Designing a minibinder against an Actinomycetes pyridoxamine 5'-phosphate oxidase family protein

Target sequence: MGTTDPGTDVKPVLIDLDEDTCWQLLETVSVGRLAWVDAQGPVVVPVNLAVSAGSVVVRTAAYSTIAREVDDSRVAVEVDLFDDQARTGWSVLVRGVARVLLEPAPADAPTAWPTGTKSATVRIRPTKVTGRRLARPV

Starting binder, 69 residues: SKTVAELGAESAALMSKYVVNGGLPEDKKAVIAKVVEAINLARMLGVENLSPEDKKAYRRFKKLYKRLQ

Co-folded model of the target and the binder:
């Protein structure tokens, strides 16, 4: 009975989530990651987020100038929550097109956690929403 | 006496459990119960009296409640 036997190496499984579940999960979080590609390659930054009118709205304080560069571009928003000990969790990926909002942010935009800095508000119109849950085999 | 923010965190944890366990009916009931508790607290405090952050949380609770119907 070797240590390489399948019975001693239990691996978690990924199970697809339907789109409605993805949107339900997005309503429970206020932080995620915004990803895009610029001239130097892929960029990923943390953002505050909220769901509004079938879109995802994000705010970022650290990258307000860079956020304007995402206007009219393809972007992704990623959110997850994992428990390392239980080896369970979920993730949601929203692919879409970004539009930087001018003027004061809409009332339902997320609150940026860092204070005292200028932030940008970006609305992502989703083109595809996918998600997974990570579960231990029973 | 829990706050709106504390009920938000509890709702999120229960929602994660509901999803991770594959959508069990008892987990869904627990999420709905916590979300209703949060909505009722916000209304008892008076929505106009909530901080801007708690007003946004109140809107999220209502949207989540609707999505779970």
């Amino acid at each position: 009975m070797g240590t390489t036997d399948p019975g001693t190496d239990v691996k978690p499984v990924l199970i697809d989530l339907d789109e409605d579940t993805c949107w339900q999960l997005l309503e429970t979080v206020s932080v995620g990651r915004l990803a895009w590609v610029d001239a130097q390659g892929p960029v990923v930054v943390p953002v505050n987020l909220a769901v509004s009118a079938g879109s995802v709205v994000v705010r970022t304080a650290a990258y307000s100038t860079i956020a304007r560069e995402v206007d009219d571009s393809r972007v992704a928003v990623e959110v997850d929550l994992f428990d390392d000990q239980a080896r369970t969790g979920w993730s949601v990926l929203v692919r879409g097109v970004a539009r930087v909002l001018l003027e004061p942010a809409p009332a339902d935009a997320p609150t940026a956690w860092p204070t005292g800095t200028k932030s940008a508000t970006v609305r992502i119109r989703p083109t595809k929403v996918t998600g997974r849950r990570l579960a231990r085999p029973v | 006496s829990k706050t709106v923010a504390e009920l938000g965190a509890e709702s999120a944890a229960l929602m994660s459990k509901y999803v991770v366990n594959g959508g069990l009916p008892e987990d869904k009931k627990a999420v709905i119960a916590k979300v209703v508790e949060a909505i009722n607290l916000a209304r008892m405090l008076g929505v106009e009296n909530l901080s801007p952050e708690d007003k946004k949380a109140y809107r999220r609770f209502k949207k989540l409640y609707k999505r779970l119907q």

The site centres on a target helix carrying T21, W23, Q24, L25, E27 and T28. The binder's first helix lies against it and reaches target strand residues T88, G89, W90 and R133. The binder's third helix meets the same target helix, along with target V51 and the loop around A109 and T111. Every structure here, and every gain, loss or tie, is computed rather than measured. Each candidate is one edit to the best design so far.

1. Is R67I favourable or unfavourable for binding? Prediction: strongly unfavourable. In the binder's third helix, R67 rests against target W23 and Q24, makes a backbone hydrogen bond to Q24 and forms a salt bridge with E27. The candidate cannot be placed reliably, plausibly because isoleucine lacks arginine's reach and charge.

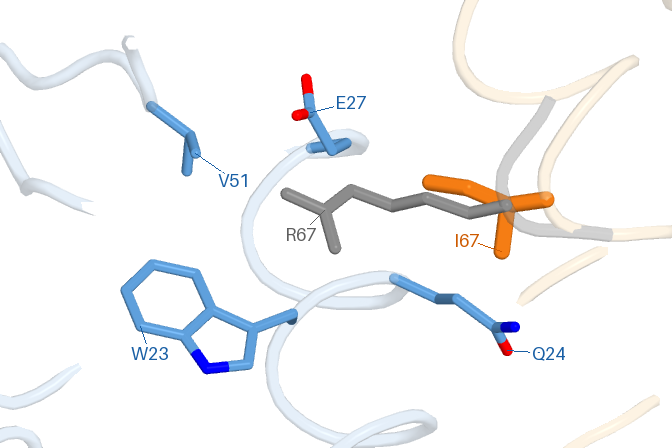
R67I, with the old side chain in gray, the new in orange, and target W23, Q24, E27 and V51 in blue. Only one of the repeated predictions is pictured each time, with dashes for its possible hydrogen bonds; the discussion ignores those that don't recur across predictions.

2. What's the binding verdict on M15L? Prediction: much weaker binding. M15, in the binder's first helix, lies across target Q24, L25 and T28. With leucine, the binding geometry is uncertain. Both are hydrophobic, so methionine's flexible, unbranched shape probably matters.

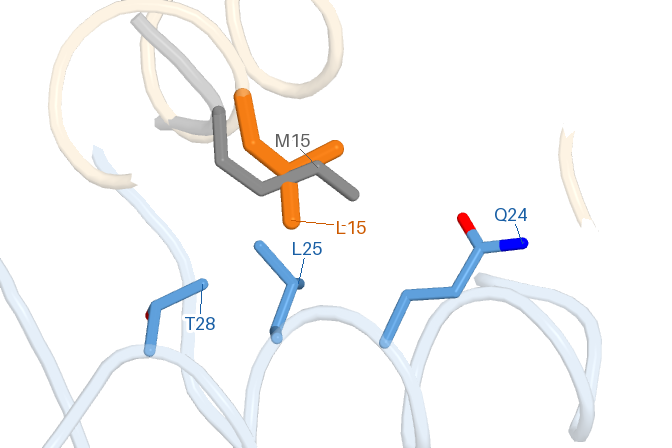
M15L beside target Q24, L25 and T28.

3. Does A12Q hold the target more firmly than the best design so far? Prediction: no, about as firmly. The first-helix alanine touches target T28. Glutamine keeps that contact, hydrogen-bonds to T28's backbone and reaches target L81, while binder E53 gains a hydrogen bond to target T111. These additions bring no evident benefit, and the edit is not kept.

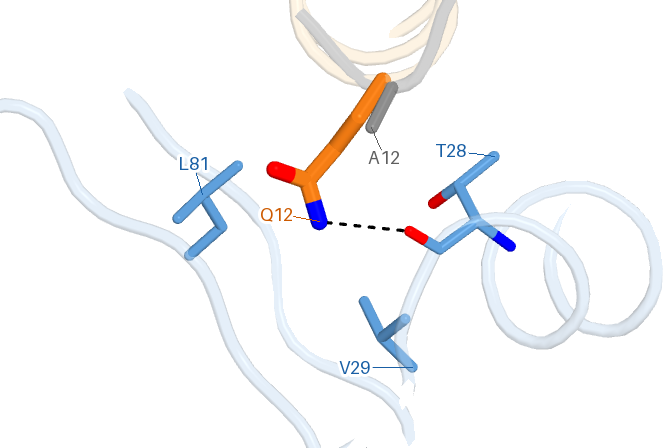
A12Q with target T28, V29 and L81.

4. Does S16H help or hurt binding? Prediction: it hurts greatly. Binder S16, in the first helix, hydrogen-bonds to target W90. No dependable complex emerges with histidine, whose ring may be too large for the space a small hydroxyl uses.

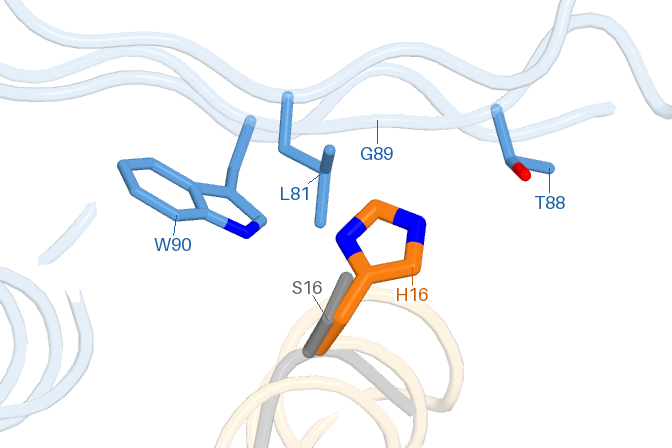
S16H overlaid on the earlier design's pose, near target L81, T88, G89 and W90.

5. What's the verdict on A12N? Prediction: far weaker binding. Asparagine replaces the alanine against target T28, and the binder's placement becomes doubtful. Size alone cannot explain this, since glutamine is tolerated; asparagine's poorer fit to a helical backbone may.

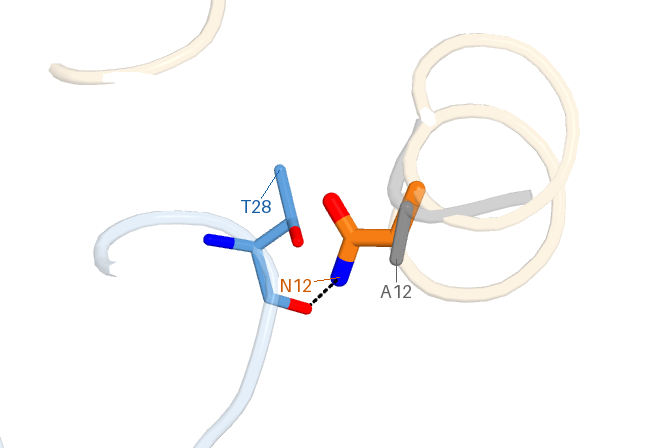
A12N next to target T28.

6. Is the target bound more firmly with S16Y? Prediction: no, less firmly. The serine that bonds to target W90 is gone, and the new contacts are unresolved. Tyrosine also has a hydroxyl, but as with histidine, a bulky ring seems ill suited here.

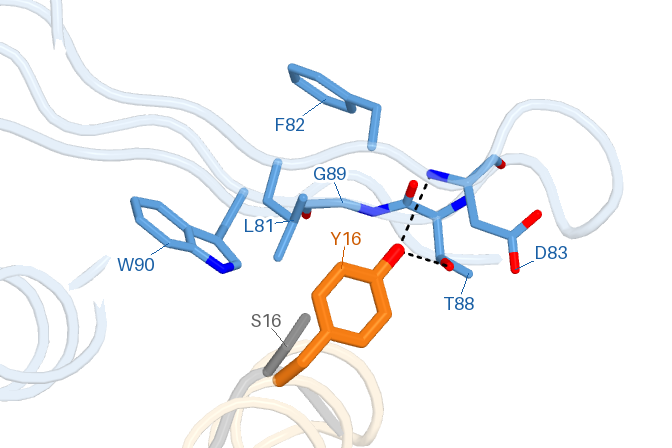
S16Y among target L81, F82, D83 and W90.

7. Is L68F favourable or unfavourable? Prediction: very unfavourable. Near the end of the binder's third helix, L68 leans on target Q24. Phenylalanine yields no trustworthy arrangement, perhaps because a broad, rigid ring cannot copy leucine's fit.

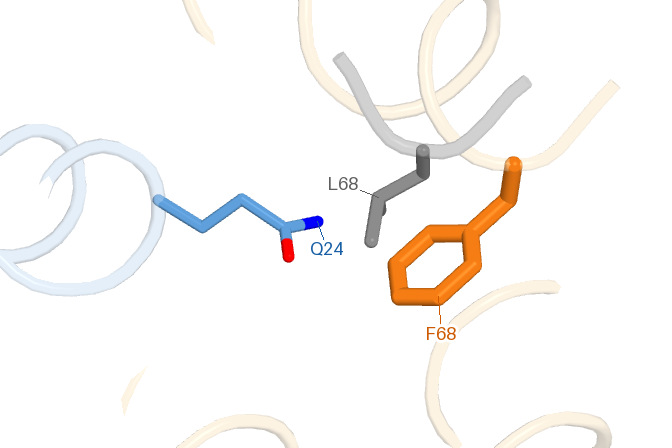
L68F beside target Q24.

8. How does binding fare with L64S? Prediction: it is much weaker. The third-helix leucine sits against target Q24 and E27, whose side chains offer nonpolar stems beneath polar tips. Serine is probably too small and polar to cover them, and the candidate has no clear docking position.

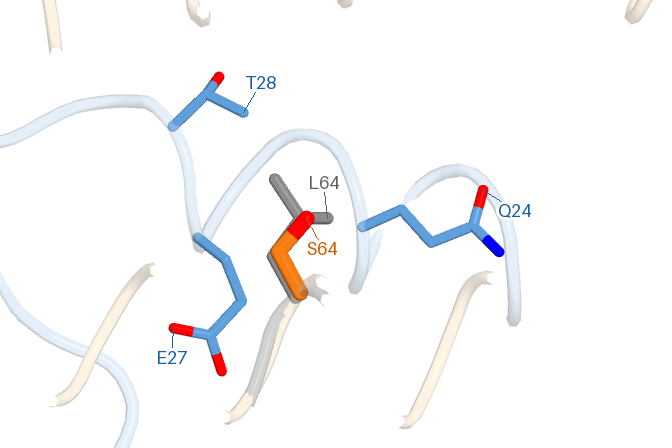
L64S superimposed on the earlier design's pose, with target Q24, E27 and T28.

9. Does K56V work for or against binding? Prediction: strongly for it. Binder K56, in the third helix, touches target A109 and hydrogen-bonds to its backbone. Valine makes no lasting target contact, but binder R60 now bonds to the backbone of target V29 and meets S30. Removing lysine may let the helix settle better. K56V is carried forward.

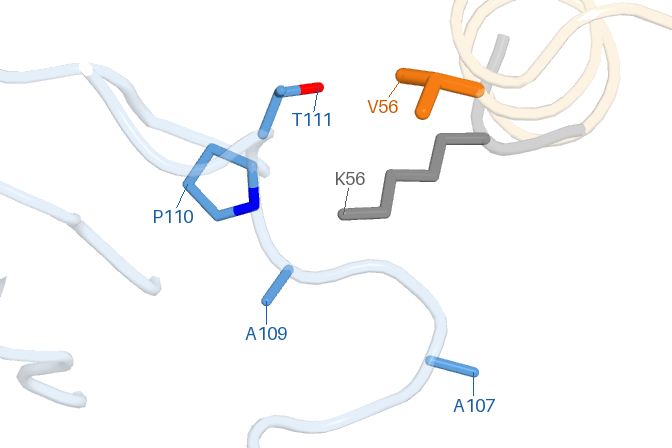
K56V with target A107, A109, P110 and T111.

10. What's the binding verdict on L64T? Prediction: far weaker binding. Leucine's fit against target Q24 and E27 gives way to an ill-defined complex. Threonine is larger than serine, yet apparently still too short or too polar.

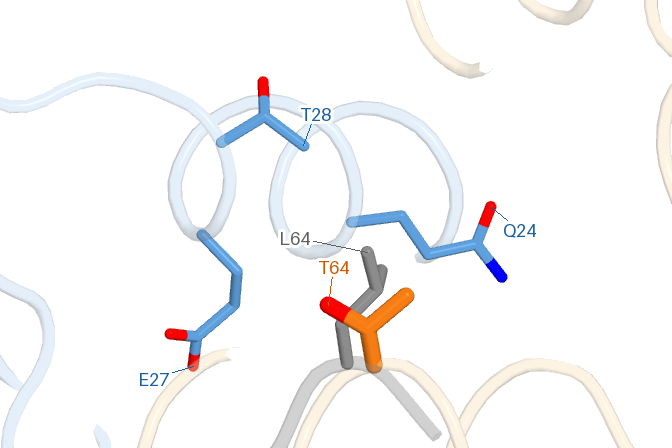
L64T laid onto the earlier design's pose, beside target Q24, E27 and T28.

11. Does R67W tighten the hold on the target? Prediction: no, it loosens it greatly. Tryptophan offers ample surface for target W23 and Q24 but cannot replace arginine's salt bridge to E27, and no convincing placement results. Together with isoleucine, this suggests that hydrophobic bulk is no substitute for a long, positive side chain.

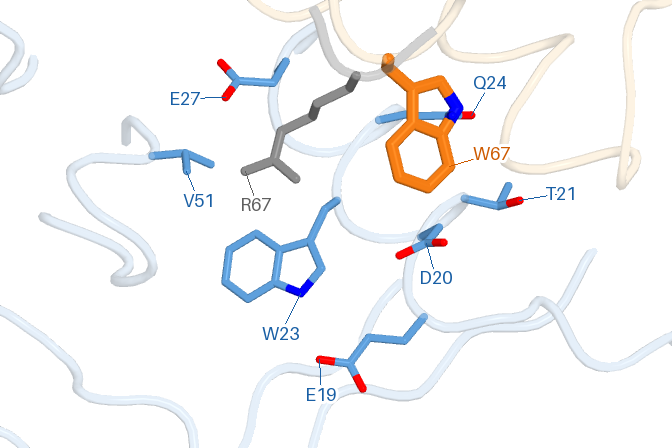
R67W overlaid on the earlier design's pose, near target W23, Q24 and E27.

12. Is V56D favourable or unfavourable for binding? Prediction: favourable. Where valine has no stable partner, aspartate touches target T111 and hydrogen-bonds to its side chain and backbone. A short carboxylate likely suits these donors. Binder R60 meanwhile trades target V29 and S30 for E27. D56 is carried forward.

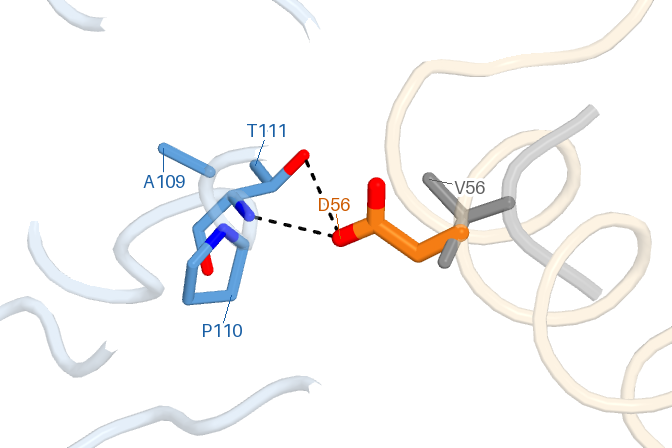
V56D beside target A109, P110 and T111.

13. What does V19W do to binding? Prediction: it weakens it sharply. The first-helix valine nestles among target L17, T21, L25 and R133. Tryptophan probably overfills this largely nonpolar hollow, and the binder's position is left uncertain.

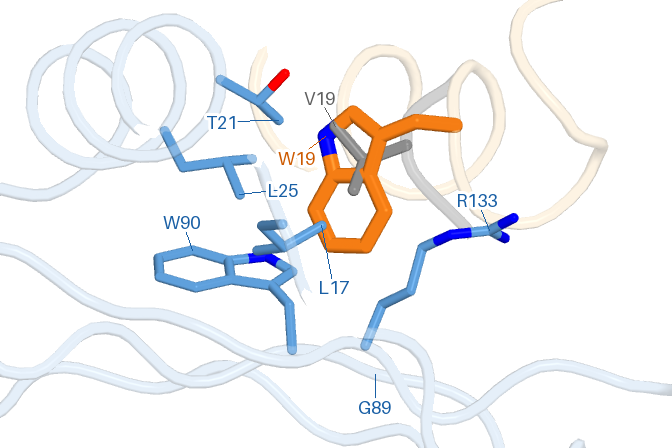
V19W among target L17, T21, L25, W90 and R133.

14. Does D56L grip the target more firmly than the best design so far? Prediction: no, less firmly. Leucine touches target D108 but gives up the hydrogen bonds to T111. Binder R59 gains a bond to the backbone of target A107, and binder R60 moves from target E27 to S30, apparently without making up the loss.

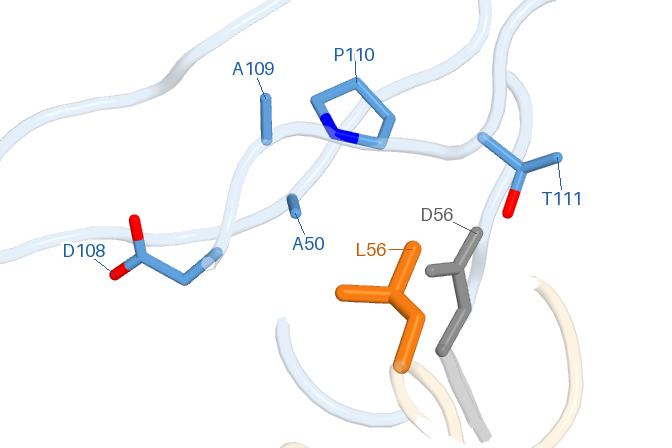
D56L with target D108, A109, P110 and T111.

15. Does G22D help or hurt binding? Prediction: it hurts greatly. This binder loop glycine only grazes target R133. Aspartate could in principle pair with that arginine, yet no reliable complex appears. The contacts do not explain this; the loop may need glycine's backbone freedom.

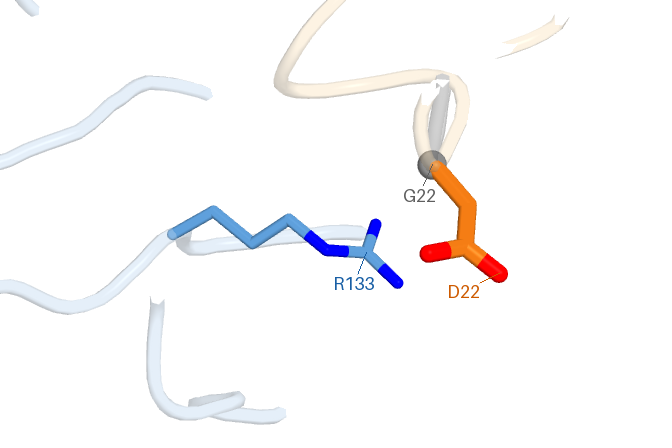
G22D near target R133.

16. What's the verdict on L64V? Prediction: much weaker binding. Valine keeps leucine's contact with target E27 but loses Q24. Binder L68 also leaves Q24, and binder R67 loses its backbone bond there, while gaining close contact with E27 as binder R60 withdraws from it. Since valine is nonpolar, the shortcoming it shares with serine and threonine is probably reach.

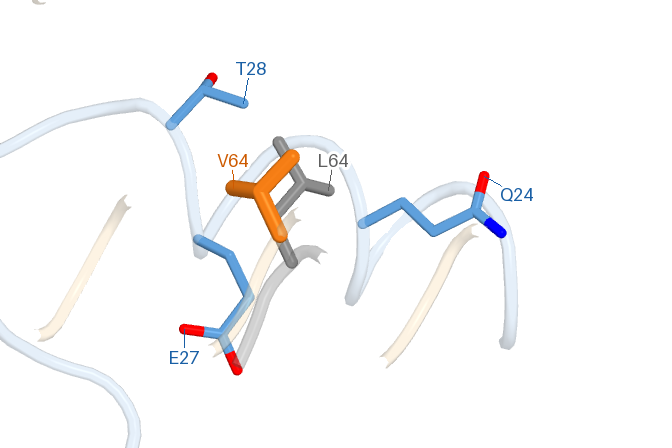
L64V beside target Q24, E27 and T28.

17. Is the target held more firmly with K63N? Prediction: yes, more firmly. The third-helix lysine touches target E27 and hydrogen-bonds to the backbone of V51; asparagine keeps only the E27 contact. Binder F61 now meets target T28, and binder L64 leaves E27. A shorter side chain may allow better seating, though the contacts alone do not settle this. K63N is carried forward.

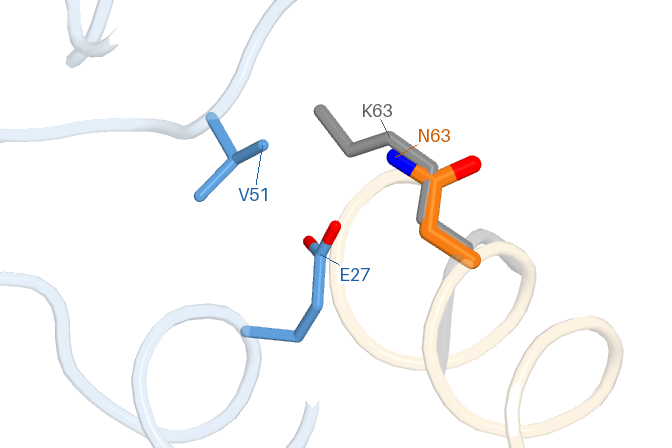
K63N with target E27 and V51.

18. Is L68P favourable or unfavourable? Prediction: strongly unfavourable. Leucine rests against target Q24, which proline merely brushes. Binder D56 loses its hydrogen bonds to target T111, and binder R60 leaves target E27 for S30 and the backbones of V29 and L49. Proline probably distorts the helix end, shifting even distant contacts.

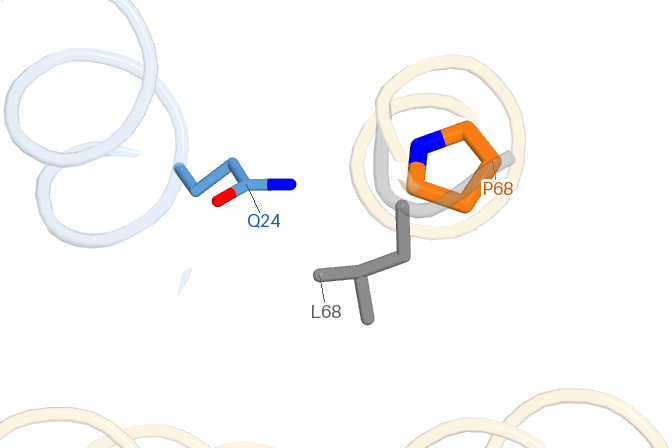
L68P next to target Q24.

The best design overall is K56D/K63N, with a confidently modelled interface and far better predicted binding than the start.

Final sequence: SKTVAELGAESAALMSKYVVNGGLPEDKKAVIAKVVEAINLARMLGVENLSPEDKDAYRRFKNLYKRLQ

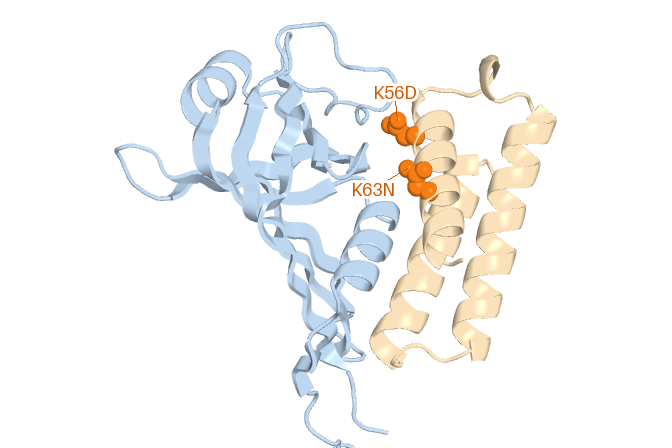
The final complex, with the target in pale blue, the binder in pale orange and the side chains that differ from the start as orange spheres.

On the binder's first helix, the predictions favour flexible M15 against target Q24 and T28, small polar S16 bonding to target W90, and compact V19 in the hollow by target L17 and L25. Binder V20 meets target T88, G89 and R133, though no alternative is tested. Position 12 accepts alanine or glutamine.

On the third helix, they favour leucines at 64 and 68 against target Q24, and arginine at 67 spanning target W23, Q24 and E27. Short polar side chains do better than lysine at 56 and 63, with aspartate bonding to target T111 and asparagine beside target E27, while binder R60 and F61 add contact with the target helix. The predictions argue against aromatic rings at 16, 19, 67 and 68, branched replacements at 15 and 67, shorter side chains at 64, and edits that may strain the backbone: asparagine at 12, aspartate at 22 and proline at 68.